Designing a nanobody against an IS200-like transposase domain

The target is a protein from Pseudomonadota with a transposase IS200-like domain, and the sequence used here may be only part of it. The site is a mostly helical surface that mixes charged, polar and aromatic side chains.

Target sequence: MPRRPRVLLSEYPLHIVQRGINREPCFFAEEDYHCYLHWLEEAAQSCGCAIHAYVLMTNHVHLLLTPSESGTPARLMQSLGRRYVQYVNRF

The binder is a 116-residue nanobody, which starts as: EVKLVESGGGLVQPGGSLRLSCAASGSDSNFIVMGWYRQTPGKQRDLVADILRRGITYYGDSVKGRFTISRDNTKNTVYLQMNSLKPEDTAVYYCYGLSSRGRRYWGQGTQVTVSS

The two are predicted to dock like this:
């Protein structure tokens, strides 16, 4: 197989797994999932990423996404995480 | 059926103020989140601000400190006080709501124009 130090950032599907801190639950009630998905959609649009699939489990999240040519999946995850952590930590 | 009705848009000079209102009605209008997006022609819509049922607010970076979102849960209404308006705030402003059933609803939009 020839060496491929190829760019894997844009136009290539990424599988992201994110866990709750200290194995604590990420989601505590049904409306928490709805809020997360709302902000996921907003962040994906603003950061140029297409969301193909997601699995939201009590203590971790799986996302399958593809960044566009100018997409920034790291900014997506930072923006989404900031918004959702503020929501959850309010109480 | 759920309806979101915006009002309060208009023409204003730079540095001026406007207050937008959006009244929600219908069977699925128990909103977890209410808020405002804006869109200029040829561009994607941008989040302006949103507010949770419990009053937690979020603002887009370009409006932070100038705009204030509030909601009256008894009237099922969200407000956007827009101060220190700039020409770049010119857009169609859309009210939205995220219902407790996880559905998103949009208003028809109201035009805000900031121009000398």
């Amino acid at each position: 197989m020839p060496r491929r130090p190829r760019v894997l950032l844009s136009e290539y599907p990424l599988h992201i797994v994110q866990r709750g801190i200290n194995r604590e639950p990420c989601f505590f009630a049904e409306e928490d999932y709805h809020c997360y998905l709302h902000w996921l959609e907003e962040a994906a649009q603003s950061c140029g990423c297409a969301i193909h699939a997601y699995v939201l489990m009590t203590n971790h999240v799986h996302l399958l996404l593809t960044p566009s040519e100018s997409g920034t999946p790291a900014r997506l995850m930072q923006s989404l995480g900031r918004r959702y952590v503020q929501y959850v930590n309010r109480f | 059926e759920v309806k979101l009705v915006e009002s309060g848009g208009g023409l204003v000079q730079p540095g001026g103020s406007l207050r937008l209102s959006c009244a929600a009605s219908g069977s699925d209008s128990n909103f977890i989140v209410m808020g405002w997006y804006r869109q200029t022609p040829g561009k994607q819509r941008d989040l302006v601000a949103d507010i949770l049922r419990r009053g937690i607010t979020y603002y887009g970076d370009s409006v932070k400190g100038r705009f204030t979102i509030s909601r009256d849960n008894t009237k099922n209404t969200v407000y956007l006080q827009m101060n220190s308006l700039k020409p770049e705030d010119t857009a169609v402003y859309y009210c939205y709501g995220l219902s407790s059933r996880g559905r998103r609803y949009w208003g028809q939009g109201t035009q805000v124009t900031v121009s000398s």

Residues are numbered sequentially along each chain, not by an antibody scheme. All structures and binding effects here are computed and would need testing in the laboratory. Each variant is made from, and compared with, the best design so far, called the working design.

1. Would you expect I32L/Y96N to loosen this binder's hold on the target? No, the predicted hold tightens, and both substitutions are kept. In CDR1, Leu32 retains isoleucine's contact with the target's Glu31 and also reaches Cys35. In CDR3, Asn96 only grazes the target's His38, giving up tyrosine's hydrogen bond and packing. The binder's Asp50 gains a hydrogen bond to Trp39. Leucine's shape may fit better, but neither substitution can be credited alone.

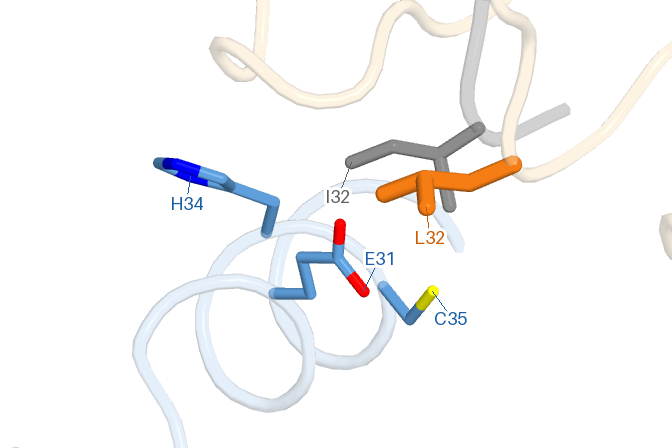
I32L beside the target's Glu31, His34 and Cys35, with the old side chain gray, the new one orange and target residues blue. Throughout, dashed lines are the polar contacts of just the one model drawn; the description keeps to bonds found in a majority of the models.

2. Might the D50Y/Y58L variant be expected to bind the target more poorly? Yes, far poorer binding is expected, with no reliable pose. In the working design's CDR2, Asp50 bonds to the target's Trp39 and forms a salt bridge with Arg83, against which Tyr58 also rests. Removing both partners of that arginine is a plausible cause.

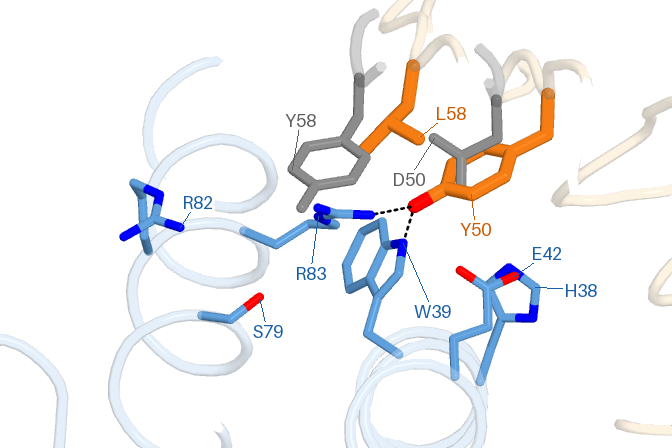
D50Y/Y58L near the target's Trp39, Ser79, Arg82 and Arg83.

3. Could you tell me whether L52R improves the predicted affinity? No, it drops sharply, and the binder finds no dependable placement. Leu52 in CDR2 lies against the target's Trp39 and Tyr87. A long, charged arginine probably suits this aromatic patch poorly.

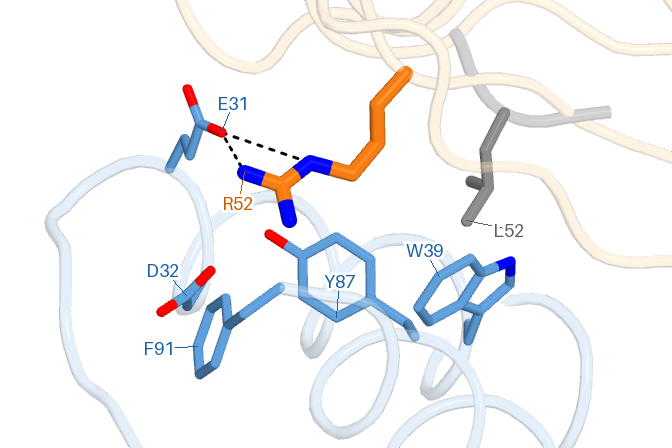
L52R with the target's Trp39, Tyr87 and Phe91.

4. Is the binder predicted to be worse than the working design after I56N/N96D? No, it should bind better, so both substitutions carry forward. Ile56 in CDR2 leans on the target's Gln86 and Arg90, whereas Asn56 makes no lasting contact. Asp96, like asparagine, only brushes His38. Elsewhere the binder loses hydrogen bonds from Asp50 to Trp39 and Arg104 to His38, and Leu98's contact with His34. These losses do not explain the gain.

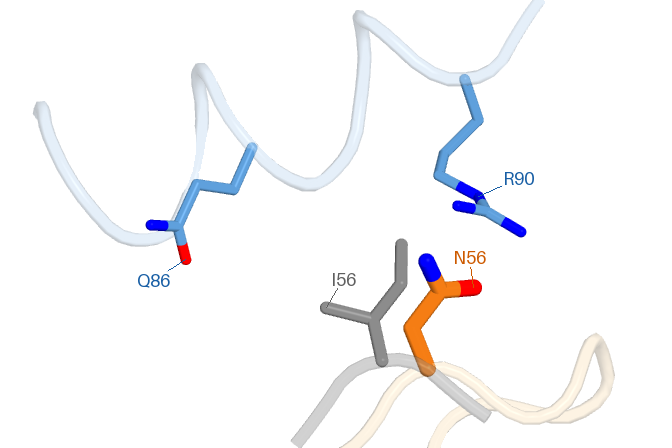
I56N beside the target's Gln86 and Arg90.

5. With L32P/R104Y, does the modelled binder become less sticky toward the target? Yes, much less sticky, with no trustworthy pose. Arg104 in CDR3 rests on the target's His38 and forms salt bridges with Glu41 and Glu42, which tyrosine cannot do. Proline may also distort CDR1, where Leu32 meets Glu31 and Cys35. Either could be responsible.

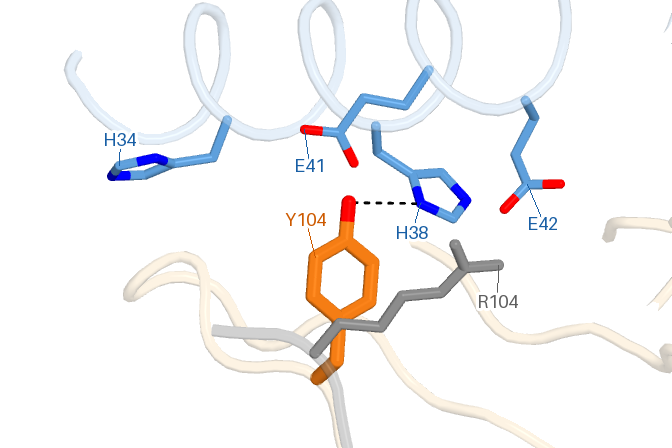
R104Y near the target's His38, Glu41 and Glu42.

6. If the L32Y/V33H variant were made, would it be expected to lose grip? Yes, its predicted grip loosens greatly, and no convincing complex emerges. Beside Leu32, the binder's Val33 sits just within reach of the target's Cys35, His38 and Trp39. Two larger rings may crowd this stretch of helix.

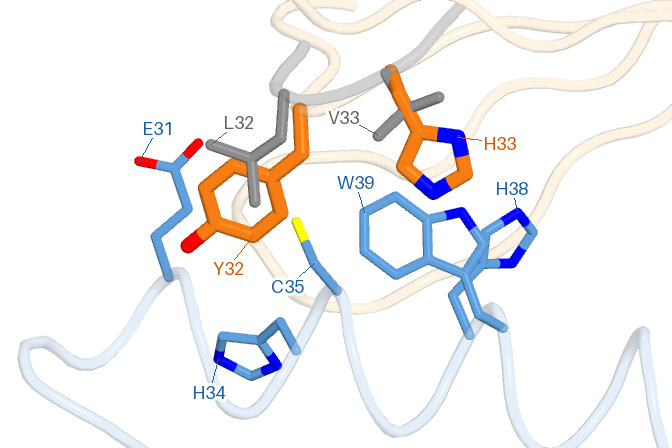
L32Y/V33H facing the target's Glu31, Cys35, His38 and Trp39.

7. Would you expect L98T to loosen the hold? Yes, the predicted hold loosens. Leu98 in CDR3 presses against the target's His38, and threonine keeps that contact while adding a hydrogen bond. The binder's Leu32 picks up His34, but Arg104 loses its salt bridge to Glu42. The new bond apparently does not compensate for a smaller, more polar side chain.

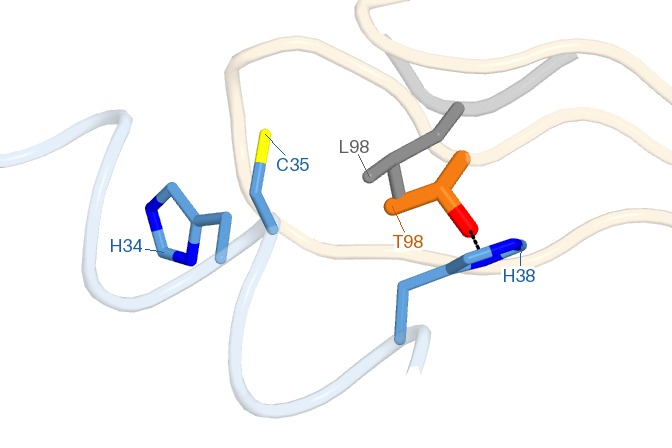
L98T beside the target's His34, Cys35 and His38.

8. Might the D50A variant be expected to bind more poorly? Yes, much poorer binding is expected. Alanine cannot form the salt bridge to the target's Arg83 and scarcely reaches Trp39. That tryptophan also trades contact with the binder's Leu52 for Val33. As a lone substitution, this is good evidence that the acidic side chain matters.

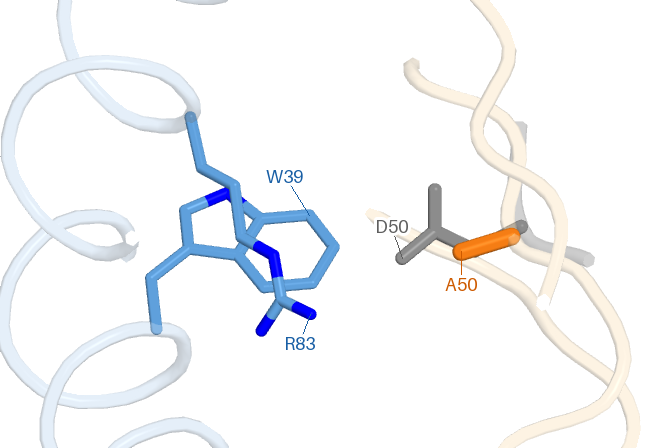
D50A with the target's Trp39 and Arg83.

9. Can you say whether L32K improves the predicted affinity? No, it falls steeply, and the pose becomes uncertain. Lysine might seem a natural partner for the target's Glu31, but Leu32 also covers Cys35. The position seems to need nonpolar packing more than an opposite charge.

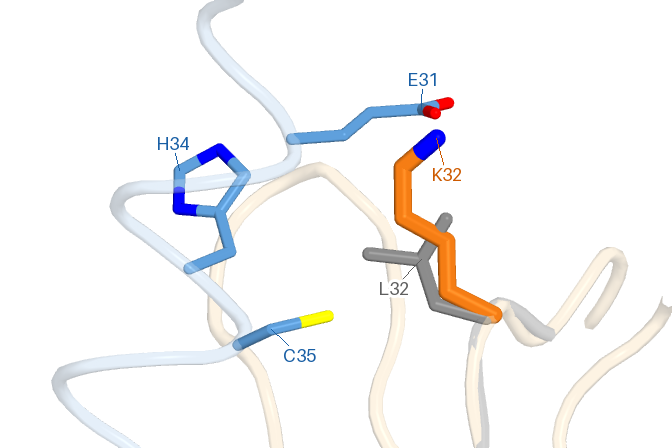
L32K, overlaid on the working design's pose, near the target's Glu31, His34 and Cys35.

10. Is the binder predicted to be worse after L52I? No, it should bind better, and Ile52 joins the working design. Isoleucine meets the same target residues, Trp39 and Tyr87. The binder's Asp50 regains its bond to Trp39, while framework Gln44 and Leu47 settle against Gln45 and Glu42. Salt bridges from the binder's Arg53 to Glu31 and Arg104 to Glu42 disappear. The different branching may seat the nanobody better while keeping the patch nonpolar.

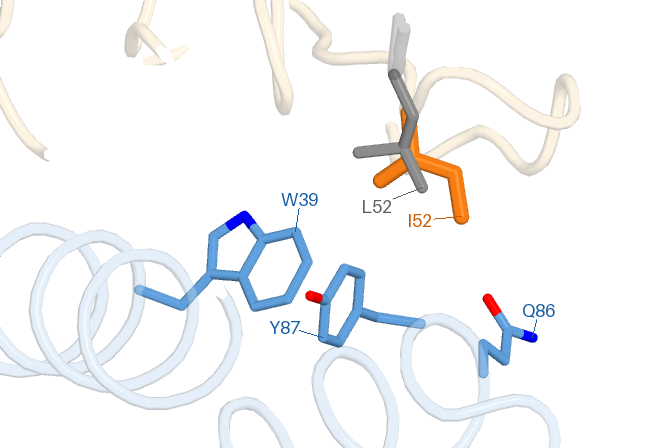
L52I against the target's Trp39, Gln86 and Tyr87.

11. With D96N/S100N, does the modelled binder become less sticky? Yes, it does. Both CDR3 positions keep their contacts, 96 skimming the target's His38 and 100 touching Glu31. The binder's Arg104 gains a hydrogen bond to His38, but Tyr58 loses one to Ser79, and Asp50 moves close to the like-charged Glu42. Those last two shifts may account for the decline.

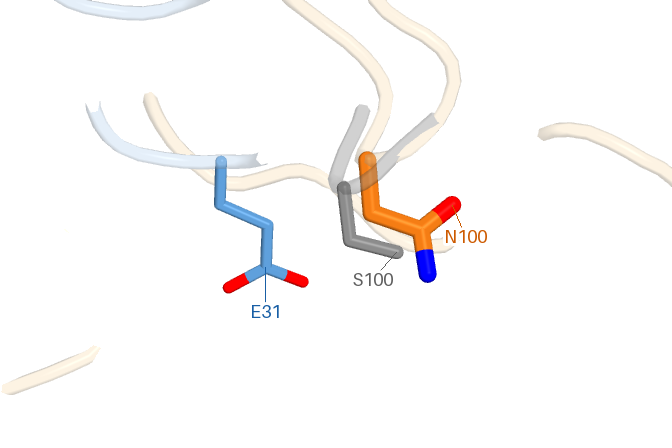
S100N beside the target's Glu31.

12. If L98S/R101S were made, would it be expected to lose grip? Yes, its predicted grip weakens greatly. Leu98 now spans the target's His34, Cys35 and His38, while serine holds only His38, albeit with a hydrogen bond. Position 101 in CDR3 hardly meets His34 either way. Despite new bonds elsewhere, the binder's Gln44 leaves Gln45 and Tyr58 loses its bond to Ser79. As with L98T, reduced nonpolar bulk is a likely cause, though not isolated here.

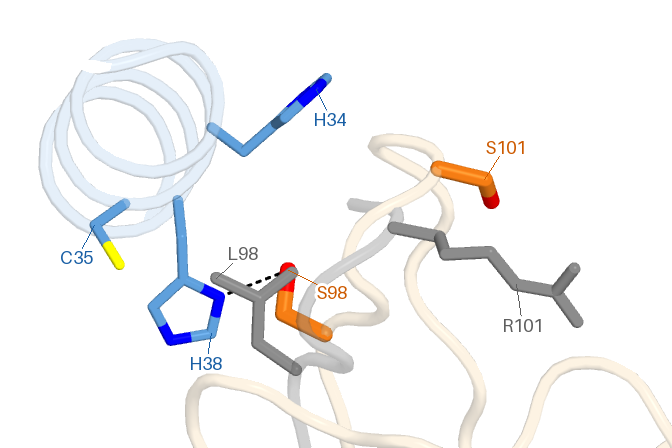
L98S/R101S near the target's His34, Cys35 and His38.

13. Would you expect Y58W/G102P to loosen the hold? Yes, the computed hold is looser. Trp58 still lies against the target's Arg83 but lacks tyrosine's hydrogen bond to Ser79. In CDR3, Pro102 meets His34 more fully than glycine does, while Leu98 loses that contact. Glu42 gains bonds from the binder's Tyr37 and Arg104 but parts from Leu47. The missing hydroxyl or a stiffer loop could be the cost.

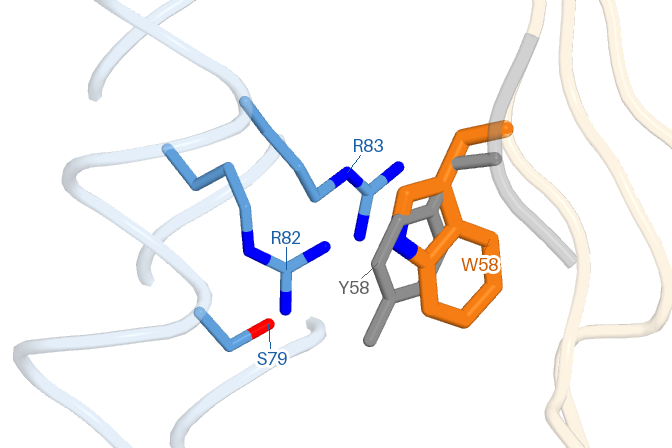
Y58W with the target's Ser79, Arg82 and Arg83.

14. Might R54Q/G102S be expected to bind more poorly? Yes, poorer binding is expected. In CDR2, Gln54 rests on the target's Arg90, where arginine only grazes Tyr87 and Asn89. Ser102 adds packing and a hydrogen bond at His34. However, the binder's Gln44 and Leu47 lose their contacts, and Tyr58 its bond to Ser79. The local gains may come at the expense of the overall fit.

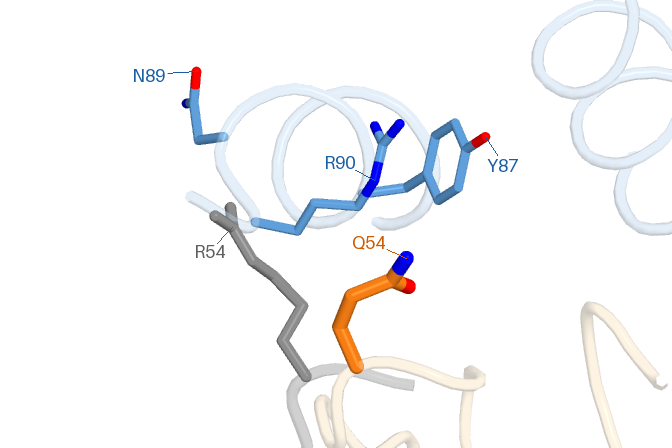
R54Q near the target's Tyr87, Asn89 and Arg90.

15. Could you tell me whether D50Y/Y58Q improves the predicted affinity? No, it drops markedly. Tyr50 touches the target's Trp39 and Arg83 and hydrogen-bonds to Gln86, but the salt bridge and the bond to Trp39 are gone. Gln58 leaves Ser79 and Arg83 for Gln86, and CDR1 loses contact with Cys35 and His38. As D50A also suggests, Asp50's charge seems hard to replace, even with new bonds elsewhere.

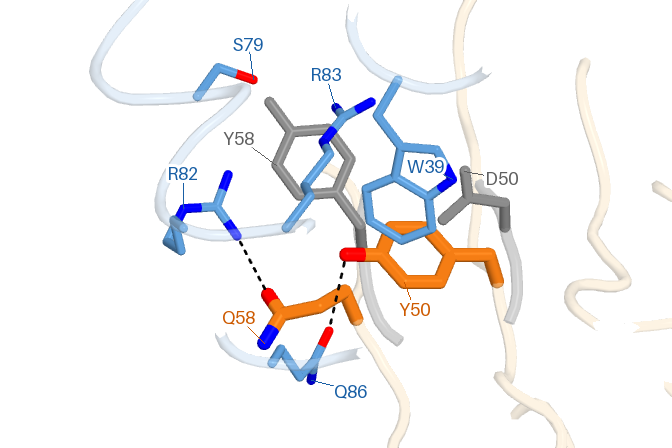
D50Y/Y58Q among the target's Trp39, Ser79, Arg83 and Gln86.

16. Is the binder predicted to be worse after S100R/R101S? No, it should bind better, and both substitutions are kept. Arg100 preserves serine's contact with the target's Glu31 and adds a salt bridge. Ser101 forms a backbone hydrogen bond with His34, which Arg101 hardly reaches. Moving the positive charge one place appears to give it a partner, though the two effects are not separated.

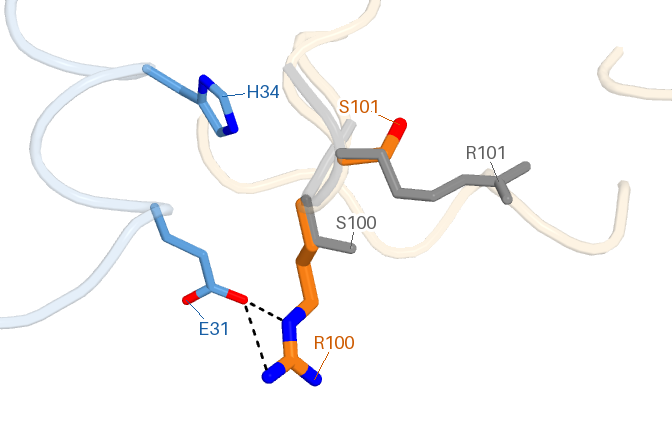
S100R/R101S beside the target's Glu31 and His34.

That variant is the best overall, with a confidently modelled interface and far better predicted binding than the start. It carries I32L/L52I/I56N/Y96D/S100R/R101S.

Final sequence: EVKLVESGGGLVQPGGSLRLSCAASGSDSNFLVMGWYRQTPGKQRDLVADIIRRGNTYYGDSVKGRFTISRDNTKNTVYLQMNSLKPEDTAVYYCDGLSRSGRRYWGQGTQVTVSS

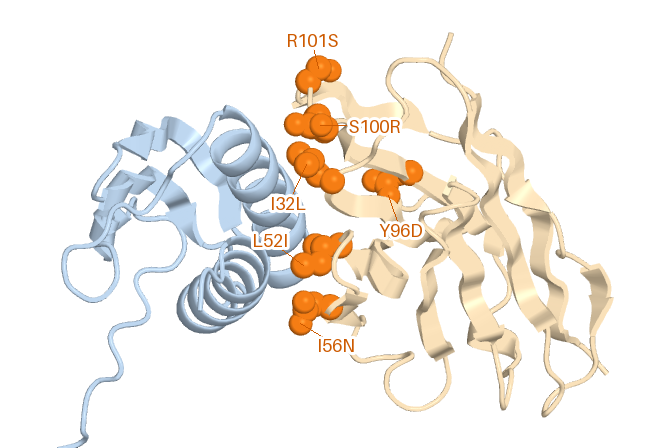
The final complex, with the target pale blue, the binder pale orange and side chains that differ from the start as orange spheres.

The predictions favor a binder with a nonpolar center bordered by matched charges. The center uses leucine at 32 against the target's Glu31 and Cys35, valine at 33 against His38 and Trp39, isoleucine at 52 against Trp39 and Tyr87, and leucine at 98 across His34, Cys35 and His38.

Among the charges, the clearest preference is for Asp50 opposite the target's Arg83. The binder's Arg100 pairs with Glu31, Arg104 with Glu41, and framework Asp61 with Arg75. Tyrosine at 58 supplies a ring for the target's Arg82 and Arg83 and a hydroxyl for Ser79, while framework residues 44 to 47 meet Glu42 and Gln45.

The predictions disfavor removing Asp50's charge, putting positive charges at 32 or 52, and making 98 small and polar. Bulky rings in CDR1 and replacements of Tyr58, Gly102 or Arg104 also fare poorly, although they are only tried in pairs.